The target is a carrier domain-containing protein from Aurantimicrobium, and the sequence used here may be a single domain of it. The site is a mostly helical surface that mixes nonpolar and charged side chains, and the design against it is a 66-residue helical minibinder.

Target sequence: MSTMFEETFIAHALRDYLRPIAGESEVKWMDLSLSAGEPVDAICMGLGIAEHFSVSLPPLFVEKIEAIEGLREIESQFIQEKLANLPTWWELAS

Starting binder: QSFDNISPAERAFLLLAFREGAAKTQRRLDALDADPEGAGSPAGRRQRRKLESIYAGYLEAIRRLE

Folding the sequences together gives this model.
Amino acid sequence: MSTMFEETFIAHALRDYLRPIAGESEVKWMDLSLSAGEPVDAICMGLGIAEHFSVSLPPLFVEKIEAIEGLREIESQFIQEKLANLPTWWELAS
Amino acid sequence: QSFDNISPAERAFLLLAFREGAAKTQRRLDALDADPEGAGSPAGRRQRRKLESIYAGYLEAIRRLE
């Protein structure tokens, strides 16, 4: 169960998490979507950045993103594909 | 640049999202102009500058992705 405020919180947290890893020039596009009131677009941008830099996300973050409701089909598919492409947070060599 | 190495599917998704964002921002500017008393206020003028900046940002993103 999610709301616009929760999505906005997730998007800002993701941006802040990615900023030291990917740099300001990457996260500025998340800032554009956030300033426009489009937090889901910002989350999608952030997942693309994470995939590009091979960044894993903390499990609570993934949980929050997966719990987002009210998404268009194209948004839901994009998010799921990106999450599947990220390295796992505590991947251990088997 | 991050836009240089994205897949064709990701590029298409982002173009759609940014084009929709630009169109929505234009509609917000139009709505602001349809209320001339509010649009002329200090708050209305500040909101217009913000919306124009967002719109310009969307146009730049679209140009980079096209």
């Amino acid at each position: 169960m999610s709301t616009m405020f929760e999505e906005t919180f997730i998007a800002h947290a993701l941006r802040d998490y990615l900023r030291p890893i990917a740099g300001e020039s990457e996260v500025k596009w998340m800032d554009l979507s956030l300033s426009a009131g489009e937090p889901v677009d910002a989350i999608c941008m952030g997942l693309g950045i994470a995939e590009h830099f091979s960044v894993s996300l903390p499990p609570l973050f993934v949980e929050k993103i997966e719990a987002i409701e009210g998404l268009r089909e194209i948004e839901s598919q994009f998010i799921q594909e990106k999450l599947a492409n990220l390295p796992t947070w505590w991947e251990l060599a088997s | 640049q991050s836009f240089d190495n994205i897949s064709p599917a990701e590029r298409a998704f982002l173009l759609l999202a940014f084009r929709e964002g630009a169109a929505k921002t234009q509609r917000r500017l139009d709505a602001l102009d349809a209320d001339p008393e509010g649009a002329g206020s200090p708050a209305g003028r500040r909101q217009r500058r913000k919306l124009e900046s967002i719109y310009a940002g969307y146009l730049e993103a679209i140009r980079r992705l096209e």

All structures and effects on binding here are computed predictions, not measurements. Each mutant is made from, and compared with, the template, meaning the best design so far.

## Mutant 1: Y58R/A61K

In binder helix 3, Y58 lies against target L32 and A36, and A61 rests on target W29. When introduced into this binder, Y58R/A61K is predicted to impair binding severely. The mutant cannot be placed reliably on the target, so its contacts are unknown. Long, charged side chains probably suit this nonpolar patch poorly, although their separate effects cannot be told apart. The starting design remains the template.

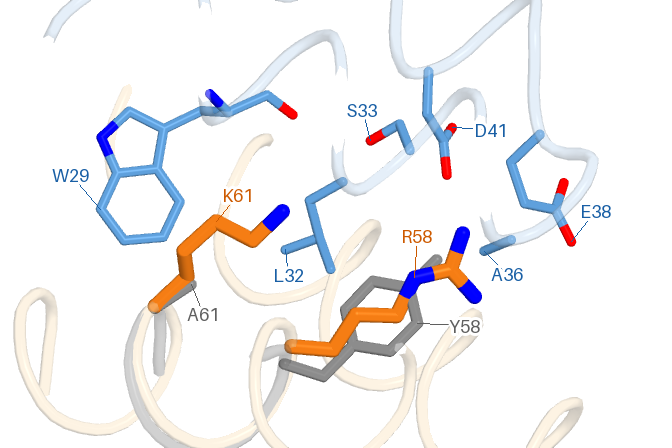
Y58R/A61K overlaid on the template's pose near target W29, L32 and A36, with old side chains in gray, new ones in orange and target residues in blue. In every panel, a dashed line is a polar contact in that particular model; the description keeps to bonds found in a majority of the models.

## Mutant 2: F13T/Y58K

F13, in binder helix 1, sits among target C44, I74, E75 and F78, while binder Y58 covers target L32 and A36. If F13T/Y58K is introduced, the predicted verdict for binding is a large impairment. No dependable binding mode emerges, and the pair is dropped. Trading both aromatic rings for polar side chains likely removes nonpolar packing from two separate parts of the site.

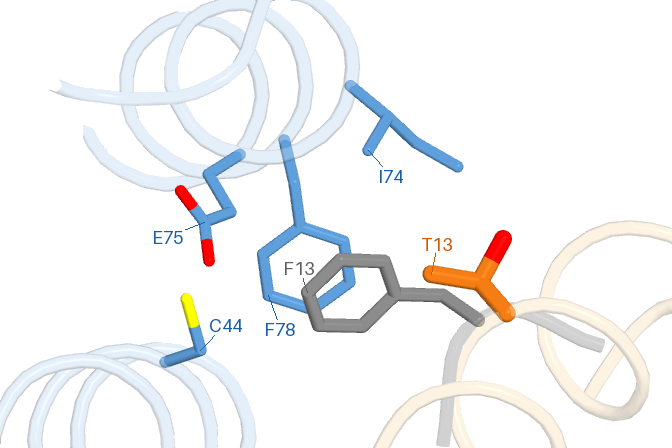
F13T overlaid on the template's pose, with target C44, I74, E75 and F78.

## Mutant 3: G57I

G57, in binder helix 3, only grazes target W29 and L32. The G57I form of the binder is expected to grip the target far less tightly and is set aside. Its position on the target is uncertain. Glycine may be what lets this helix approach closely, leaving no room for a bulky, branched side chain.

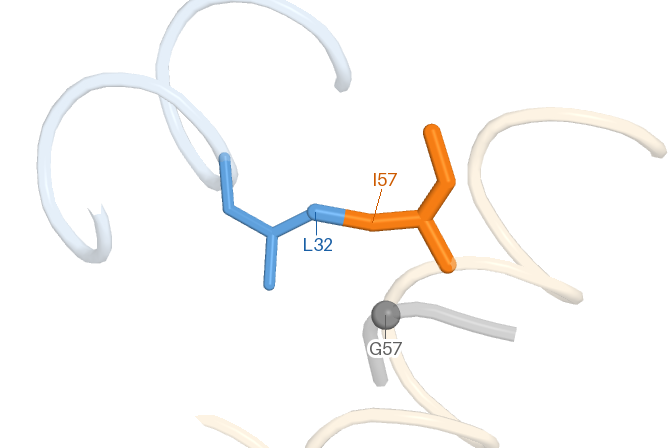
G57I beside target L32.

## Mutant 4: K24A

K24, in binder helix 1, forms a salt bridge with E38 in a target loop. In the modelled complex, the K24A variant binds less favorably than the template, so lysine stays. The new contacts cannot be read with confidence, but alanine cannot pair with a carboxylate, and the missing salt bridge is the likely cost.

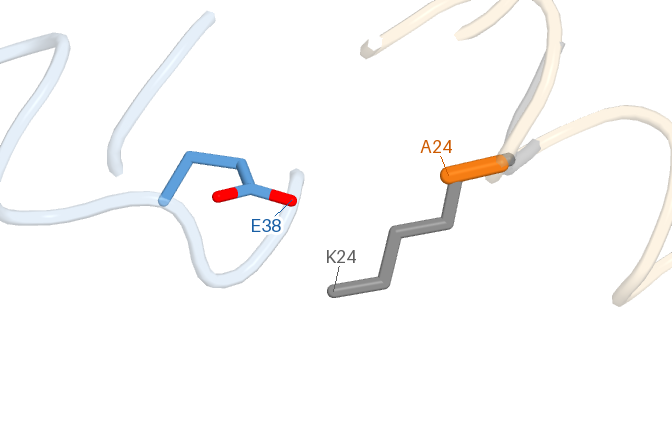
K24A overlaid on the template's pose, next to target E38.

## Mutant 5: R28P

R28, in binder helix 1, makes only marginal contact with target A36. Against the target, R28P makes for a much worse predicted binder, with no well-defined placement, and it is not kept. The cause probably lies in the backbone: proline lacks the amide hydrogen used in helical hydrogen bonding and may distort a helix that carries much of the interface.

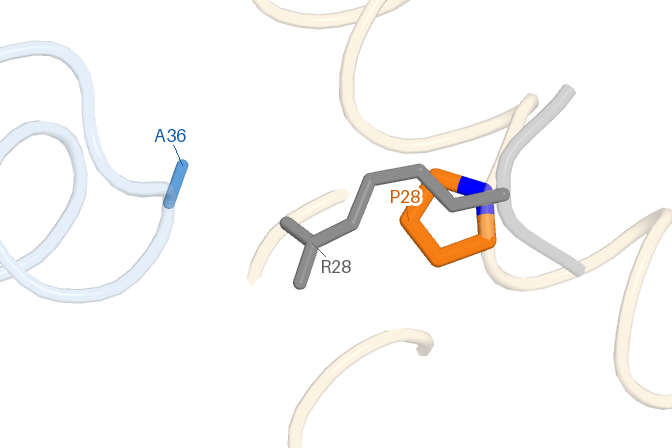
R28P near target A36.

## Mutant 6: I54L

I54, in binder helix 3, rests against target A36. Binding-wise, the I54L variant is predicted to be greatly impaired, and the template is unchanged. There is no trustworthy complex to explain so large an effect from so conservative a substitution. Leucine has the same volume but branches one carbon farther out, which suggests that side-chain shape matters here.

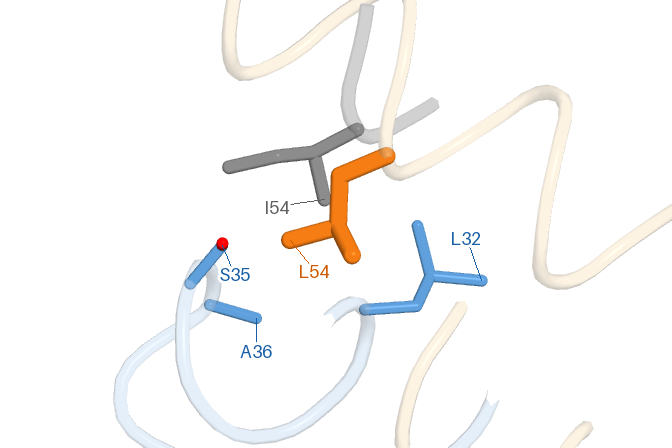
I54L with target L32, S35 and A36.

## Mutant 7: I54V

This substitution shortens binder I54, the neighbor of target A36, by one carbon while preserving its beta branch. When introduced into this binder, I54V sharply impairs computed binding and is discarded. The complex is again poorly defined. Taken with I54L, the result suggests that both the reach and the branching of isoleucine are needed, whether against the target or within the binder's own fold.

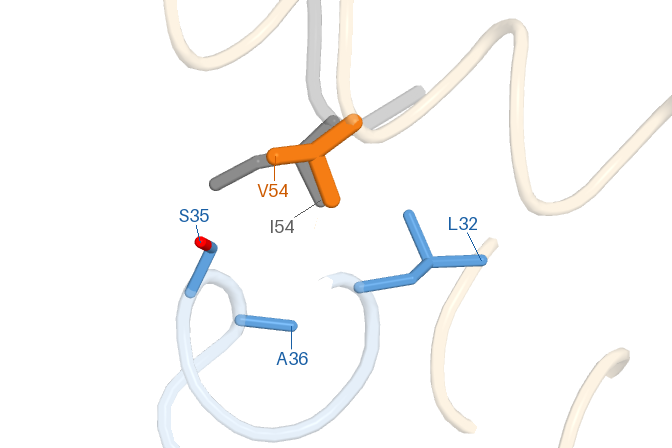
I54V with target L32, S35 and A36.

## Mutant 8: E10R/I54L

E10, in binder helix 1, lies against target F78 and K82 and forms a salt bridge with the latter, though it is also near the like-charged target E51. Binder I54 touches target A36. If E10R/I54L is introduced, the computed verdict is a severe impairment, with no reliable pose, and neither substitution is kept. Arginine could pair with target E51 but would repel target K82. Since I54L is very damaging alone, the effect of the charge reversal remains unknown.

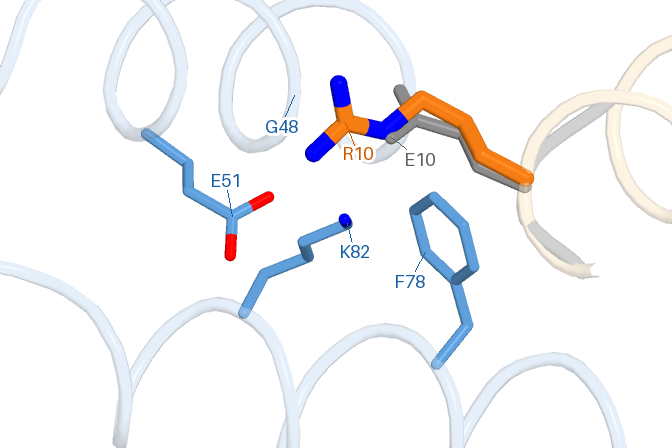
E10R overlaid on the template's pose, with target E51, F78 and K82.

## Mutant 9: S2D/I54L

S2, in the binder's N-terminal loop, hydrogen-bonds to target E26, including through a backbone contact, and binder I54 meets target A36. The S2D/I54L form is predicted to grip the target much less tightly, so the template stands. Its contacts are unresolved. Aspartate might repel target E26, but I54L is enough to account for a large loss.

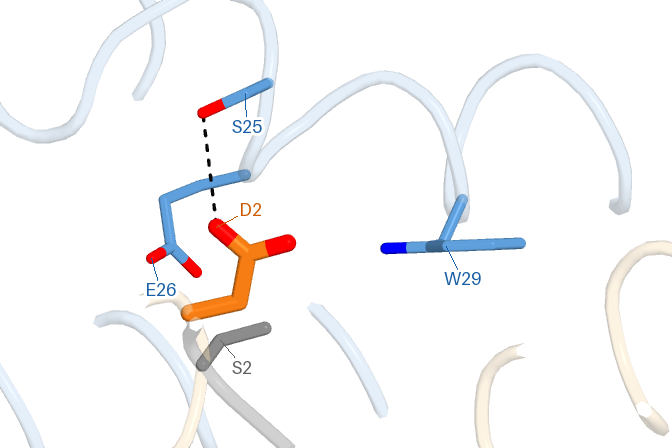
S2D near target S25, E26 and W29.

## Mutant 10: Q1S

Q1, at the binder's N terminus, just brushes target E26. In the modelled complex, the Q1S variant binds far more favorably than the template. Binder S1 makes a backbone hydrogen bond to target H52, and binder S2 gains packing against target I49. The smaller side chain seems to let the terminal loop settle closer to this target helix. Q1S is carried forward in the new template.

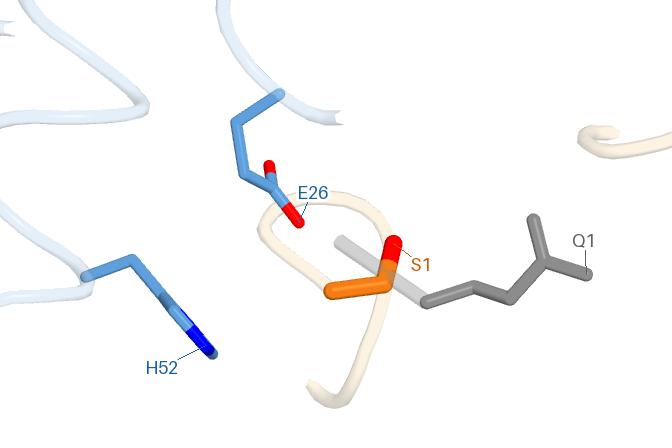
Q1S with target E26 and H52.

## Mutant 11: F13A

Alanine removes the ring with which binder F13 contacts target C44, I74, E75 and F78. Against the target, F13A is predicted to make for a far worse binder, and phenylalanine is retained. No convincing complex is obtained. A methyl group presumably leaves this largely nonpolar patch uncovered, and the single substitution shows that losing the ring is costly even with binder Y58 intact.

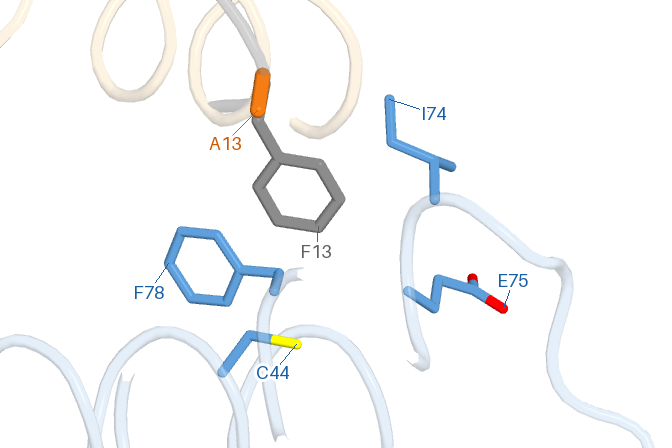
F13A overlaid on the template's pose, among target C44, I74, E75 and F78.

## Mutant 12: S2V

In the current template, binder S2 hydrogen-bonds to target E26 and lies against target I49 and H52. Binding-wise, the S2V variant is greatly improved in the prediction. Valine gives up the side-chain hydrogen bond, keeps the backbone one to target E26, and nestles against target M45 and I49. Covering these nonpolar residues is probably worth more than the hydroxyl's bond. S2V joins Q1S in the template.

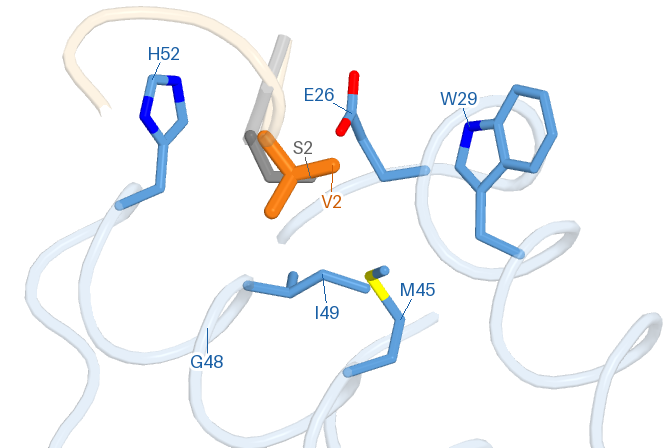
S2V with target E26, M45, I49 and H52.

## Mutant 13: F13L/R64V

Binder F13 contacts target C44, I74, E75 and F78, while R64, in binder helix 3, only skims target W29 in this template. When introduced together, F13L/R64V strongly impairs predicted binding and is not adopted. Binder L13 still reaches target I74 and F78 but loses C44 and E75, and binder V64 has no lasting contact with the target. Incomplete coverage by leucine would agree with the F13A result, though R64V may share the responsibility.

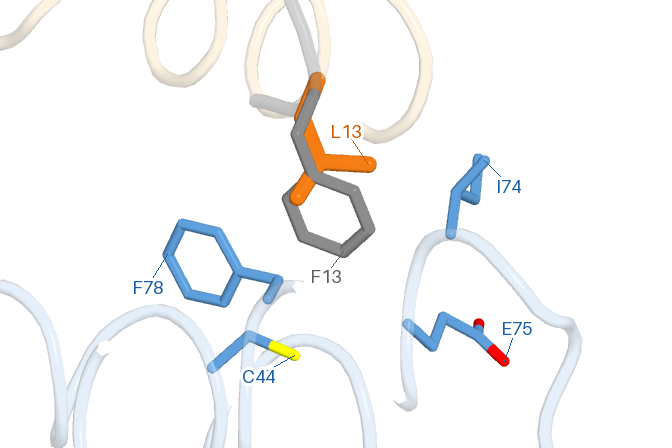
F13L with target C44, I74, E75 and F78.

## Mutant 14: A17K/E60D

A17, in binder helix 1, lightly touches target D41, and E60, in binder helix 3, leans on target W29. If A17K/E60D is introduced, the predicted verdict is an improvement. Binder K17 lies along target D41 and E75 and forms salt bridges with both, despite the nearby positive charge of target R72. Binder D60 keeps the contact with target W29. The new salt bridges are a plausible explanation, but neither substitution is tested alone. Both enter the template.

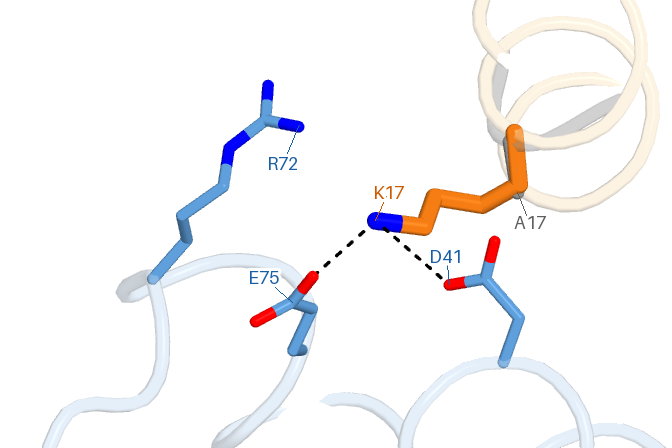
A17K with target D41, R72 and E75.

## Mutant 15: F3Y

F3, in the binder's N-terminal loop, sits against target W29 and M45. The F3Y form is expected to grip the target about as tightly as the template, which keeps F3. Binder Y3 holds on to target W29 but not M45, and binder S1 loses its backbone hydrogen bond to target H52. Binder V2 exchanges packing with target M45 and G48 for E26, H52 and F53. The loop appears to rearrange around the added hydroxyl, with gains and losses roughly cancelling.

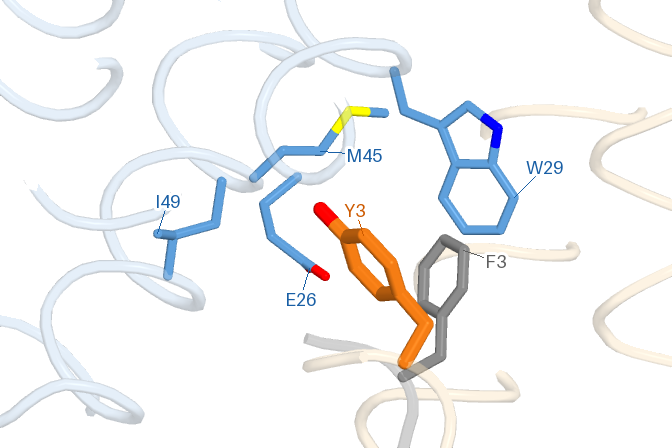
F3Y with target E26, W29, M45 and I49.

## Mutant 16: L16F/G38R

L16, in binder helix 1, is at the fringe of target R72 and I74, and G38, in binder helix 2, has no consistent target contact. In the modelled complex, the L16F/G38R variant binds about as favorably as the template and is not carried forward. Binder F16 rests on target I74, while binder R38 finds no steady partner. Extra packing at this edge may simply add little.

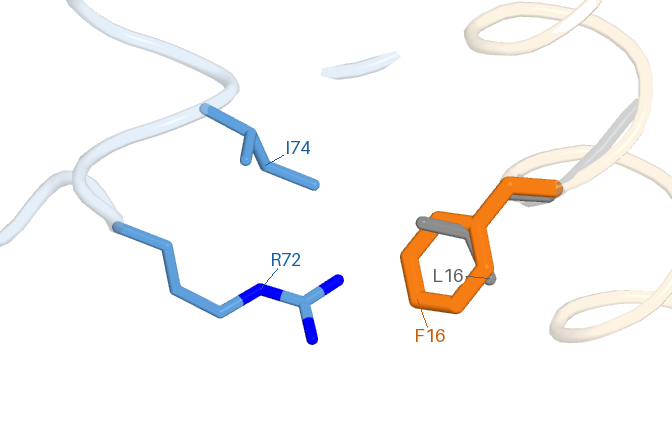
L16F beside target R72 and I74.

## The best design

The best design carries Q1S/S2V/A17K/E60D. It is predicted to bind far better than the start, and its interface is modelled with confidence.

Final binder: SVFDNISPAERAFLLLKFREGAAKTQRRLDALDADPEGAGSPAGRRQRRKLESIYAGYLDAIRRLE

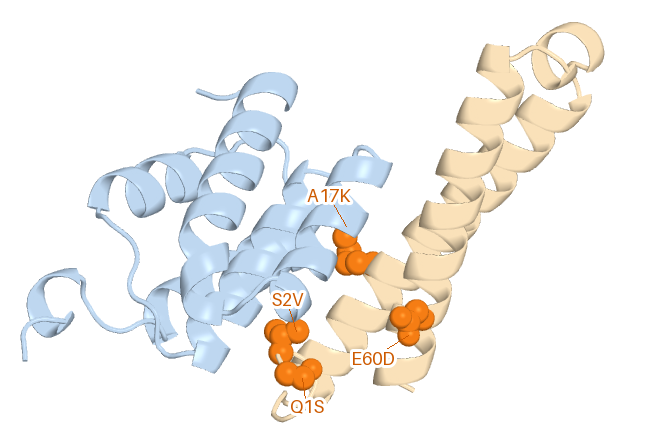
The whole final complex, with the target in pale blue, the binder in pale orange and the side chains that differ from the start as orange spheres.

## What this target wants from a binder

The predictions favor close nonpolar packing from binder helices 1 and 3. In helix 1, that means phenylalanine at position 13 against target C44, I74, E75 and F78, with the untested binder L14 and F18 on target M45. In helix 3, it means isoleucine at 54 against target S35 and A36, and glycine at 57. Binder Y58 and A61 cover target L32, A36 and W29 and look worth keeping, although they are varied only in pairs of substitutions.

In the N-terminal loop, the predictions prefer a small residue at position 1, a compact nonpolar one at 2 facing target M45 and I49, and either phenylalanine or tyrosine at 3 on target W29. They also favor complementary charges along helix 1: binder K24 opposite target E38 and, probably, binder K17 between target D41 and E75. Binder E10 and E20 pair with target K82 and R72, respectively, though their individual value is not established.

The changes to avoid, by these predictions, are shrinking binder F13, swapping I54 even for leucine or valine, adding bulk at 57, placing positive charges at 58 and 61 together, removing the charge at 24, and putting proline into helix 1 at 28.